The target is the putative polyketide biosynthesis zinc-dependent hydrolase PksB from Gammaproteobacteria.

Target sequence: MEVSGDSTCAVVASATAARTRVVIVRTTRGTIANYNYVVVDIATRSALLVDPSWEPHVVLRAVADVGAHVKGILLTHSHPDHVDLAATLGEHFGCPLWMSRQEIAWSGFHAPRLVPIDETPFVIGGMTIRPMLTPGHTPGCMCYRIGDDLFTGDVLFAEGCGICPDLDGAHRMFESLARIRREIHDTTRIYPGHSFGLPPGQSFATVQRENIYLQFGNRDDFAAFRLRKGQSRAKLFTFQ

Starting binder sequence: MDEDLTPEERELLREAREILEEDPNIETDADKLSPETRRKAKKVIRKFSPAFIDLFRKLKDETDSESARLFAILERLY

The predicted pose of the binder on its target:
């Protein structure tokens, strides 16, 4: 089977009366594929970018096609494939970059216009951003809840969760996923940084059915499974 | 080990055997497994998720039984 490396862009409206649009932007570098997002407030056309990476021309075209005015960039964590275009596009749009205080402290990530944040909600162009600190993949991973949409980076995928570096990371991931299960409605759409089969924008109801990592009843079983031997690099990094 | 398995766990392992029989490459080159084979494995795991988790606990330290070998196939494919 030939693996497509083409970048694509799609628009997904929320499950309630649409106040925001989510433009799904798939970009690639070699065999690595990332989902970037343009989140647009319909009334004001103010927009946020989430984890822009790899192909600036594809991201910029997606912004232009929907007539969006970018007001900021949300960064879920500091891994290179999630911050690749942050500084460049922050300068281009003259806008802030947001990353959790914990991730900045842990990674040492620095860029012009970087603003450290915690879970305090904030408002941009009619959109209320509700950050959720969700350690496990990295110590400062952040999910961003905007209306009926949750941008999960490498914390929660439709069919899995991010690689955890060790037992402590896996335990923290278990607790973060348990919190997501308690706080996120079944109708919320999940927008991860990567796909391993199912496209972005699955309802959380679907994700709960498709994702075994959400079904472990205790942290020890979860951690043993997440850290199990025999996980090949090809499987772990075969992005759809 | 077989007397300790629930009916659902036995059925899960039966379906794993069917996947192995349909794709002989599973045990020789895990990195070249087809997307169709991975989708079948994910479907089986989703259908029997409580059994999958229970089998993971029961079999994770076992290497010599047919049940452990079949379970490892699903584990590898997920």

All structures and binding changes described here were predicted by computation, and none was measured.

The first variant swapped E to Q at position 75 and R to G at position 76, in the binder's fourth helix, and per the model this probably boosted affinity. Q75 kept the backbone hydrogen bond to target R228, while position 76 only grazed target K235 before and after. Elsewhere, binder F56 settled against target R228, binder D31 met target K235, and binder Y78 rearranged its hydrogen bonds. The gain may have come from these small adjustments, though neither swap was tested alone. Both were carried forward.

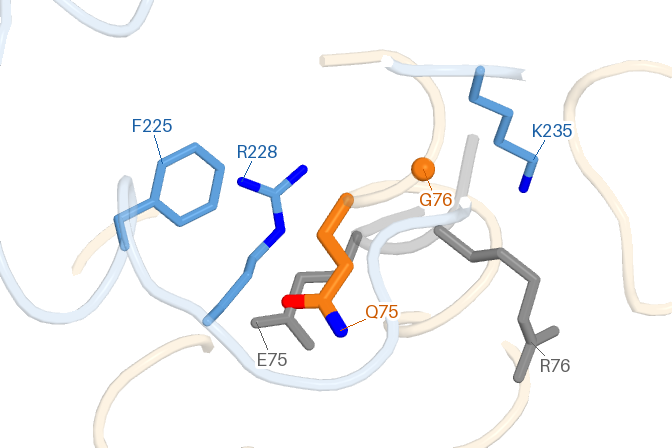
E to Q at position 75 and R to G at position 76, with old side chains gray, new ones orange, and target F225, R228 and K235 blue. Each close-up shows one of several predicted models, with close polar atoms joined by dashes; the text follows the consensus of the predictions, so the two can differ.

Swapping S to Y at position 49, in the third helix, improved predicted affinity over the best design so far. Serine had rested against target Q215 alone. Tyrosine also lay against target I212 and hydrogen bonded to the backbone of target R209, which suggested that its ring and hydroxyl suited a patch offering both nonpolar surface and an accessible backbone. Y49 was kept.

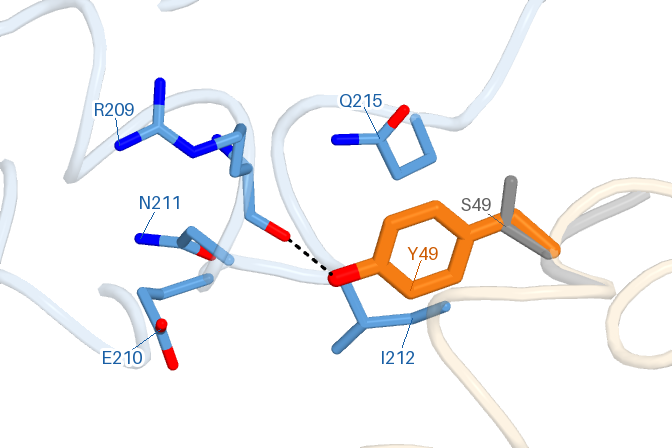
S to Y at position 49, with target R209, I212 and Q215.

With Y to I at position 49 and F to W at position 56, both in the third helix, the modelled interface bound far worse. Isoleucine lost target I212 and the hydrogen bond to target R209. Tryptophan stayed on target A224 and F225 but traded R228 for F216 and D221. Either the shorter reach at 49 or the extra bulk at 56 could have hurt, and the pair was dropped.

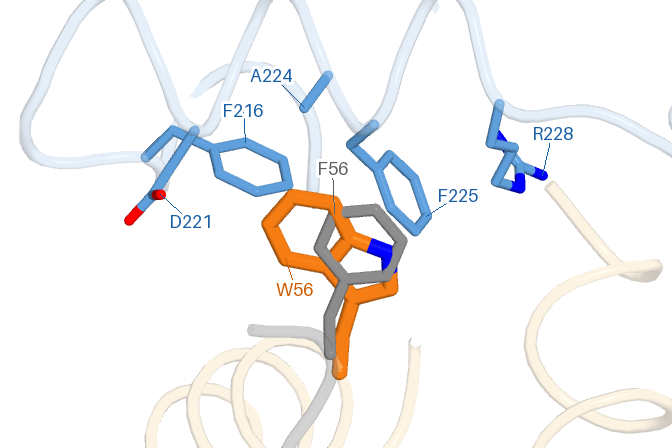
F to W at position 56, with target F216, D221, A224, F225 and R228.

The variant with D to F at loop position 29 and I to L at third-helix position 53 was expected to bind more weakly than the best design so far. D29 had brushed target K235, whereas phenylalanine found no lasting partner, and binder D31 also let go of K235. Leucine kept target Q215 and F216 and added I212, so a wider spread of contacts at 53 did not rescue the pair. Neither swap was kept.

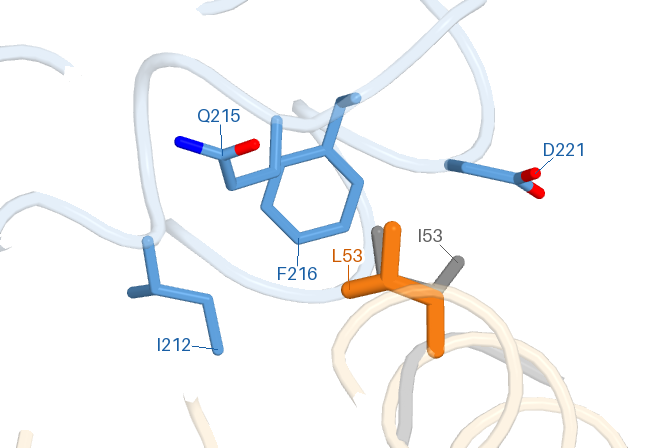
I to L at position 53, with target I212, Q215, F216 and D221.

F to Y at position 52, in the third helix, left computed binding about level with the best design so far. Both rings sat against target I212 and F225, and the added hydroxyl made no hydrogen bond to the target, which probably explained the tie. F52 stayed.

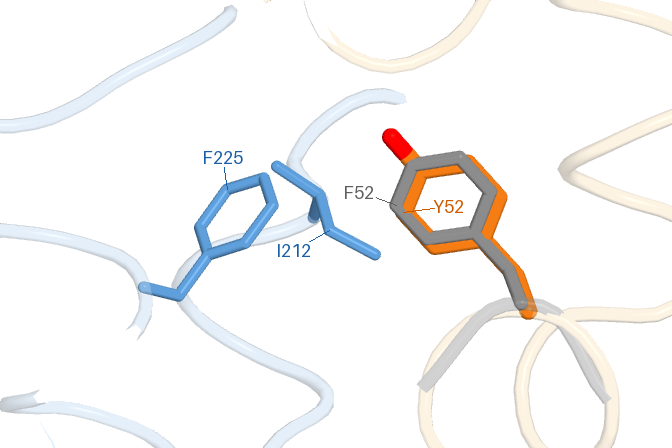
F to Y at position 52, with target I212 and F225.

With D to Q at position 29 and F to M at position 52, predicted affinity was roughly maintained. Glutamine lost the faint contact with target K235, and methionine left target F225 and only skimmed I212. Binder Q75 moved against target F225 and binder K42 formed a salt bridge with target E159, perhaps compensating. The swaps were not adopted.

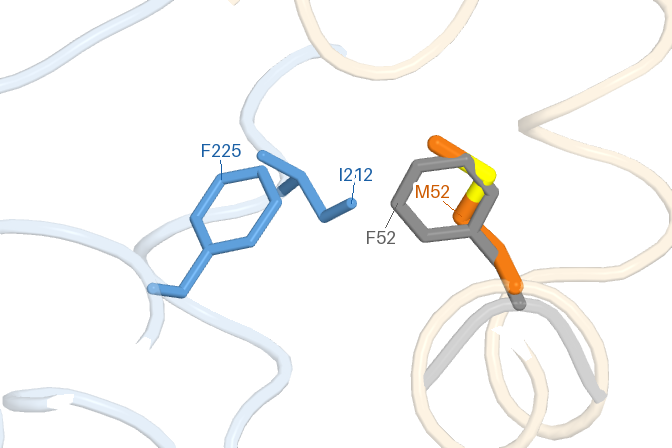
F to M at position 52, with target I212 and F225.

Next came R to Y at position 46, in the second helix, with F to Q at position 56, which per the model lowered affinity sharply. Tyrosine still leaned on target R209 but could not replace arginine's salt bridge to target E210. Glutamine stayed by target A224 and F225 and hydrogen bonded to the D221 backbone, but lost R228. One polar contact was plausibly poor payment for a charge pair and an aromatic ring, and the variant was discarded.

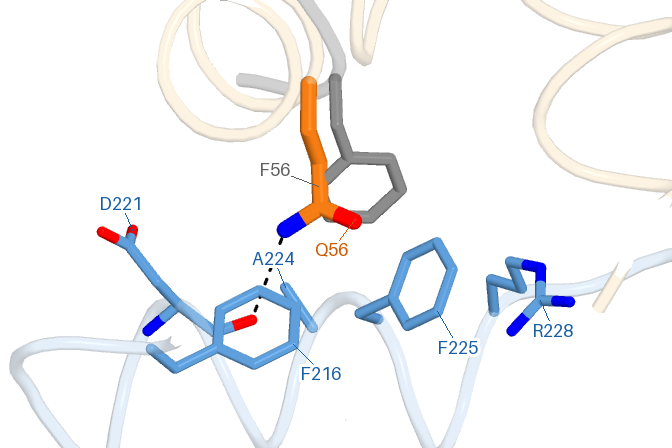
F to Q at position 56, with target D221, A224, F225 and R228.

Pairing R to Y at position 46 with I to L at position 53 gave a large predicted decline from the best design so far. The salt bridge to target E210 disappeared again, while leucine made the same contacts as in its earlier, milder loss. That pointed to losing binder R46 as costly, although no variant isolated it. Both swaps were set aside.

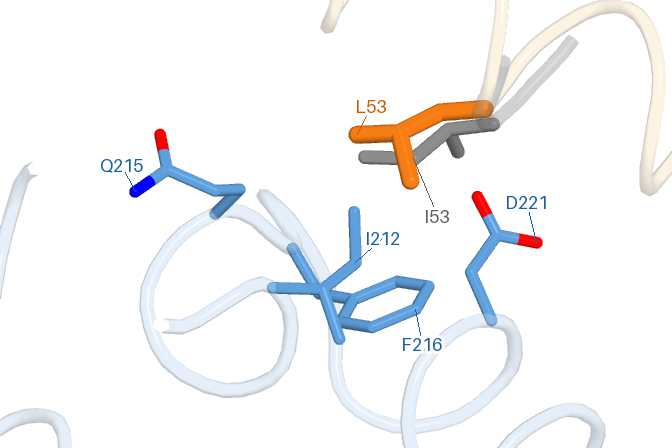
I to L at position 53, beside target I212, Q215 and F216.

With K to H at position 60, in the third helix, and Q to H at position 75, the modelled interface bound about the same. Neither residue at 60 engaged the target consistently. H75 preserved the backbone hydrogen bond to target R228, added a further bond to it and touched target F225. These extra contacts brought no clear benefit, so K60 and Q75 remained.

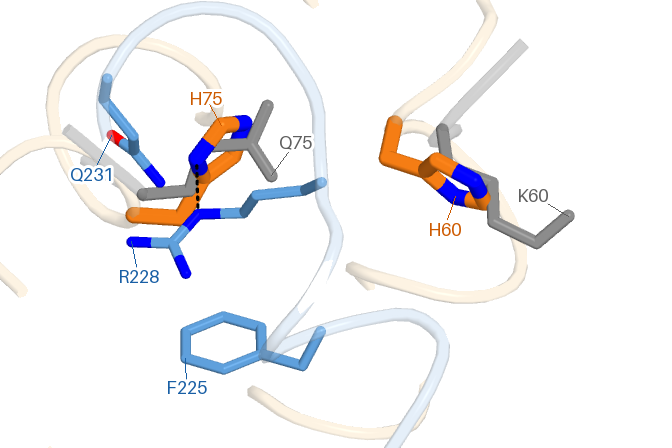
Q to H at position 75 and K to H at position 60, with target F225, R228 and Q231.

The variant with D to G at position 29 and Y to S at position 49 was expected to bind more weakly than the best design so far. Serine lost the hydrogen bond to target R209 and hardly reached I212 or Q215, while the binder's loop withdrew from target K235. The result fitted the earlier gain from tyrosine being undone, and the pair was rejected.

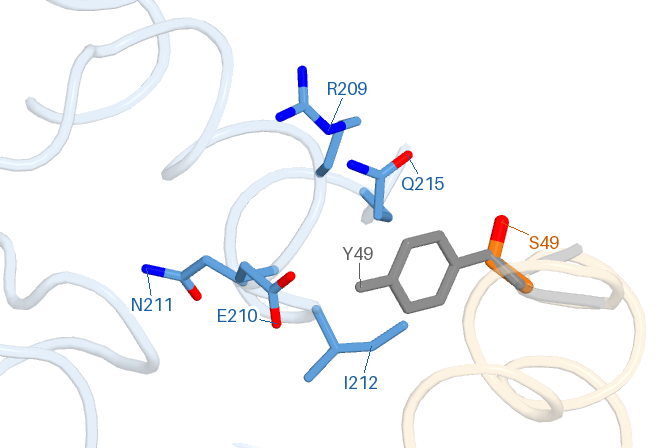
Y to S at position 49, with target R209, I212 and Q215.

T to G at loop position 28, again with Y to S at position 49, gave a binder computed to be looser than the best design so far. Position 28 had no stable target partner either way, and serine retained only target Q215. A similar loss with a different companion swap strengthened the case for Y49, and the design stayed unchanged.

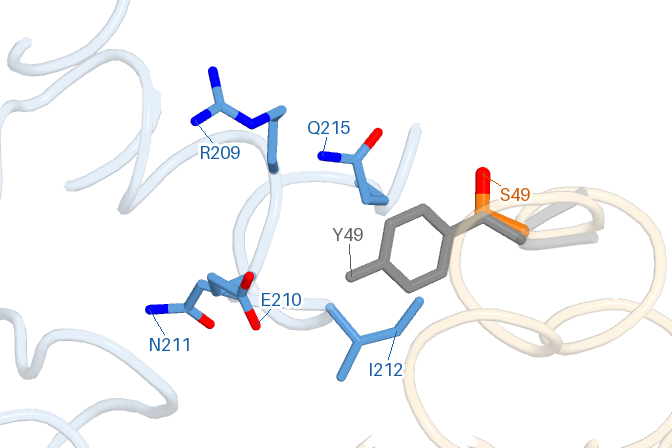
Y to S at position 49, beside target R209, E210, N211, I212 and Q215.

With Y to R at position 49 alone, predicted affinity decreased. Arginine reproduced the hydrogen bond to the backbone of target R209 and the contacts with I212 and Q215, so the contacts did not explain the loss. Possibly a flexible, positive chain near target R209 fitted less well than a rigid, neutral ring. Tyrosine was retained.

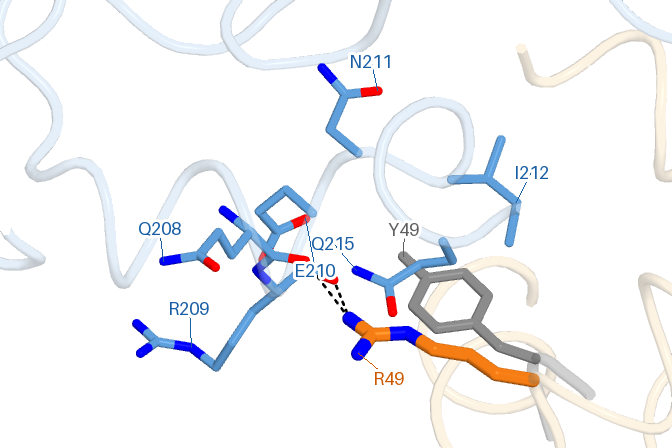
Y to R at position 49, with target Q208, R209, I212 and Q215.

Per the model, R to K at position 57, in the third helix, probably did little to alter affinity. Lysine preserved the salt bridge with target D221 and also rested against that residue, suggesting that either positive side chain could serve. R57 stayed.

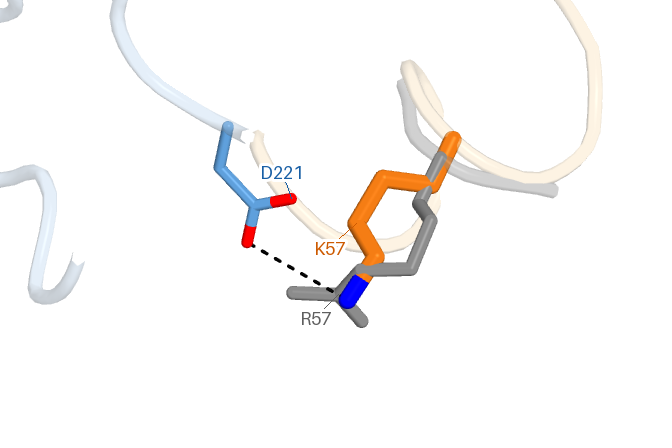
R to K at position 57, with target D221.

Y to D at position 49 with R to H at position 57 brought a steep predicted decline from the best design so far. Aspartate kept only target Q215, and histidine replaced the salt bridge to target D221 with a hydrogen bond. Binder R46 also lost its salt bridge to target E210. The damage may therefore have been spread across several sites, and neither swap survived.

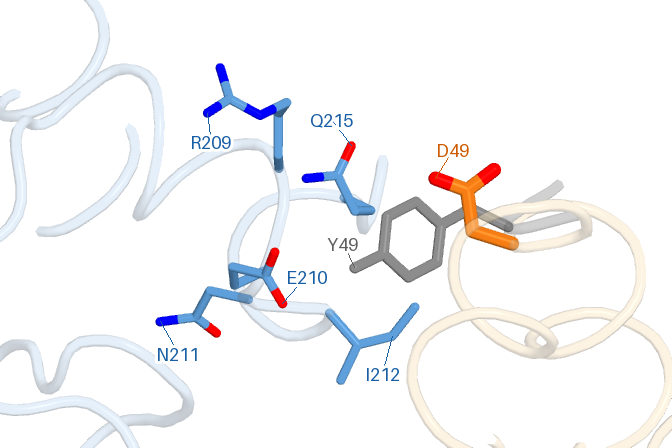
Y to D at position 49, with target R209, E210, I212 and Q215.

With Y to L at position 49 and Y to R at position 78, the binder's C-terminal residue, the modelled interface bound far worse. Leucine held target I212 and Q215 but had no hydroxyl for the R209 backbone. Arginine abandoned target I212 and F225 for A234, and the binder shifted on the target. Removing an aromatic ring from that nonpolar patch may have unseated it, but the swaps could not be separated. Both were dropped.

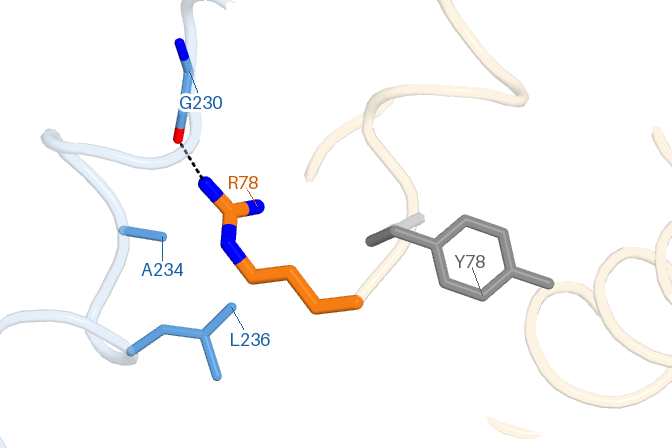
Y to R at position 78, with the old binder overlaid on the new pose, near target G230, A234 and L236.

The variant with D to T at loop position 31 and F to Y at position 56 was expected to bind more weakly than the best design so far. Threonine still touched target K235. Tyrosine kept target A224, F225 and R228 and added a hydrogen bond to the A224 backbone. The contacts offered no clear reason for the decline, and the pair was not kept.

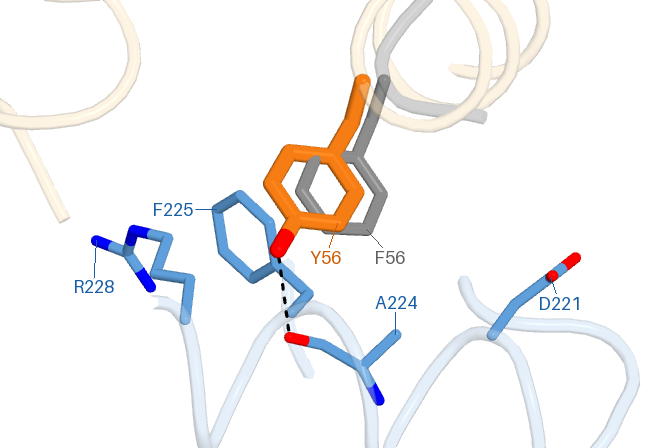
F to Y at position 56, with target D221, A224, F225 and R228.

The best design overall was the second variant, carrying E to Q at position 75, R to G at position 76 and S to Y at position 49. It was predicted to bind far better than the start, with a confidently modelled interface.

Final binder sequence: MDEDLTPEERELLREAREILEEDPNIETDADKLSPETRRKAKKVIRKFYPAFIDLFRKLKDETDSESARLFAILQGLY

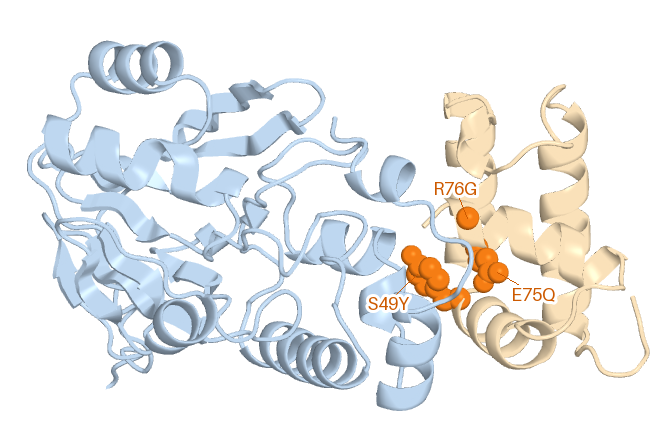
The final complex, with the target pale blue, the binder pale orange and the side chains that differ from the start as orange spheres.

For this target, the predictions favored aromatic binder side chains over a largely nonpolar patch, flanked by positive charges. The clearest preference was tyrosine at 49, covering target I212 and Q215 while reaching the R209 backbone. Binder F52 and Y78 shared target I212 and F225, binder F56 covered target A224, F225 and R228, and binder I53 met target Q215 and F216. Around them, the model favored arginine at 46 for target E210, arginine or lysine at 57 for target D221, and glutamine or histidine at 75 against target R228, alongside glycine at 76. Position 52 was forgiving, accepting tyrosine and, in a paired swap, methionine.

The predictions argued against replacing binder Y49, even with a residue making the same contacts. On the less certain evidence of paired swaps, they also disfavored removing the charge at 46, putting leucine at 53 or arginine at 78, and making F56 larger or more polar. Extra contacts alone were no reliable sign of tighter predicted binding.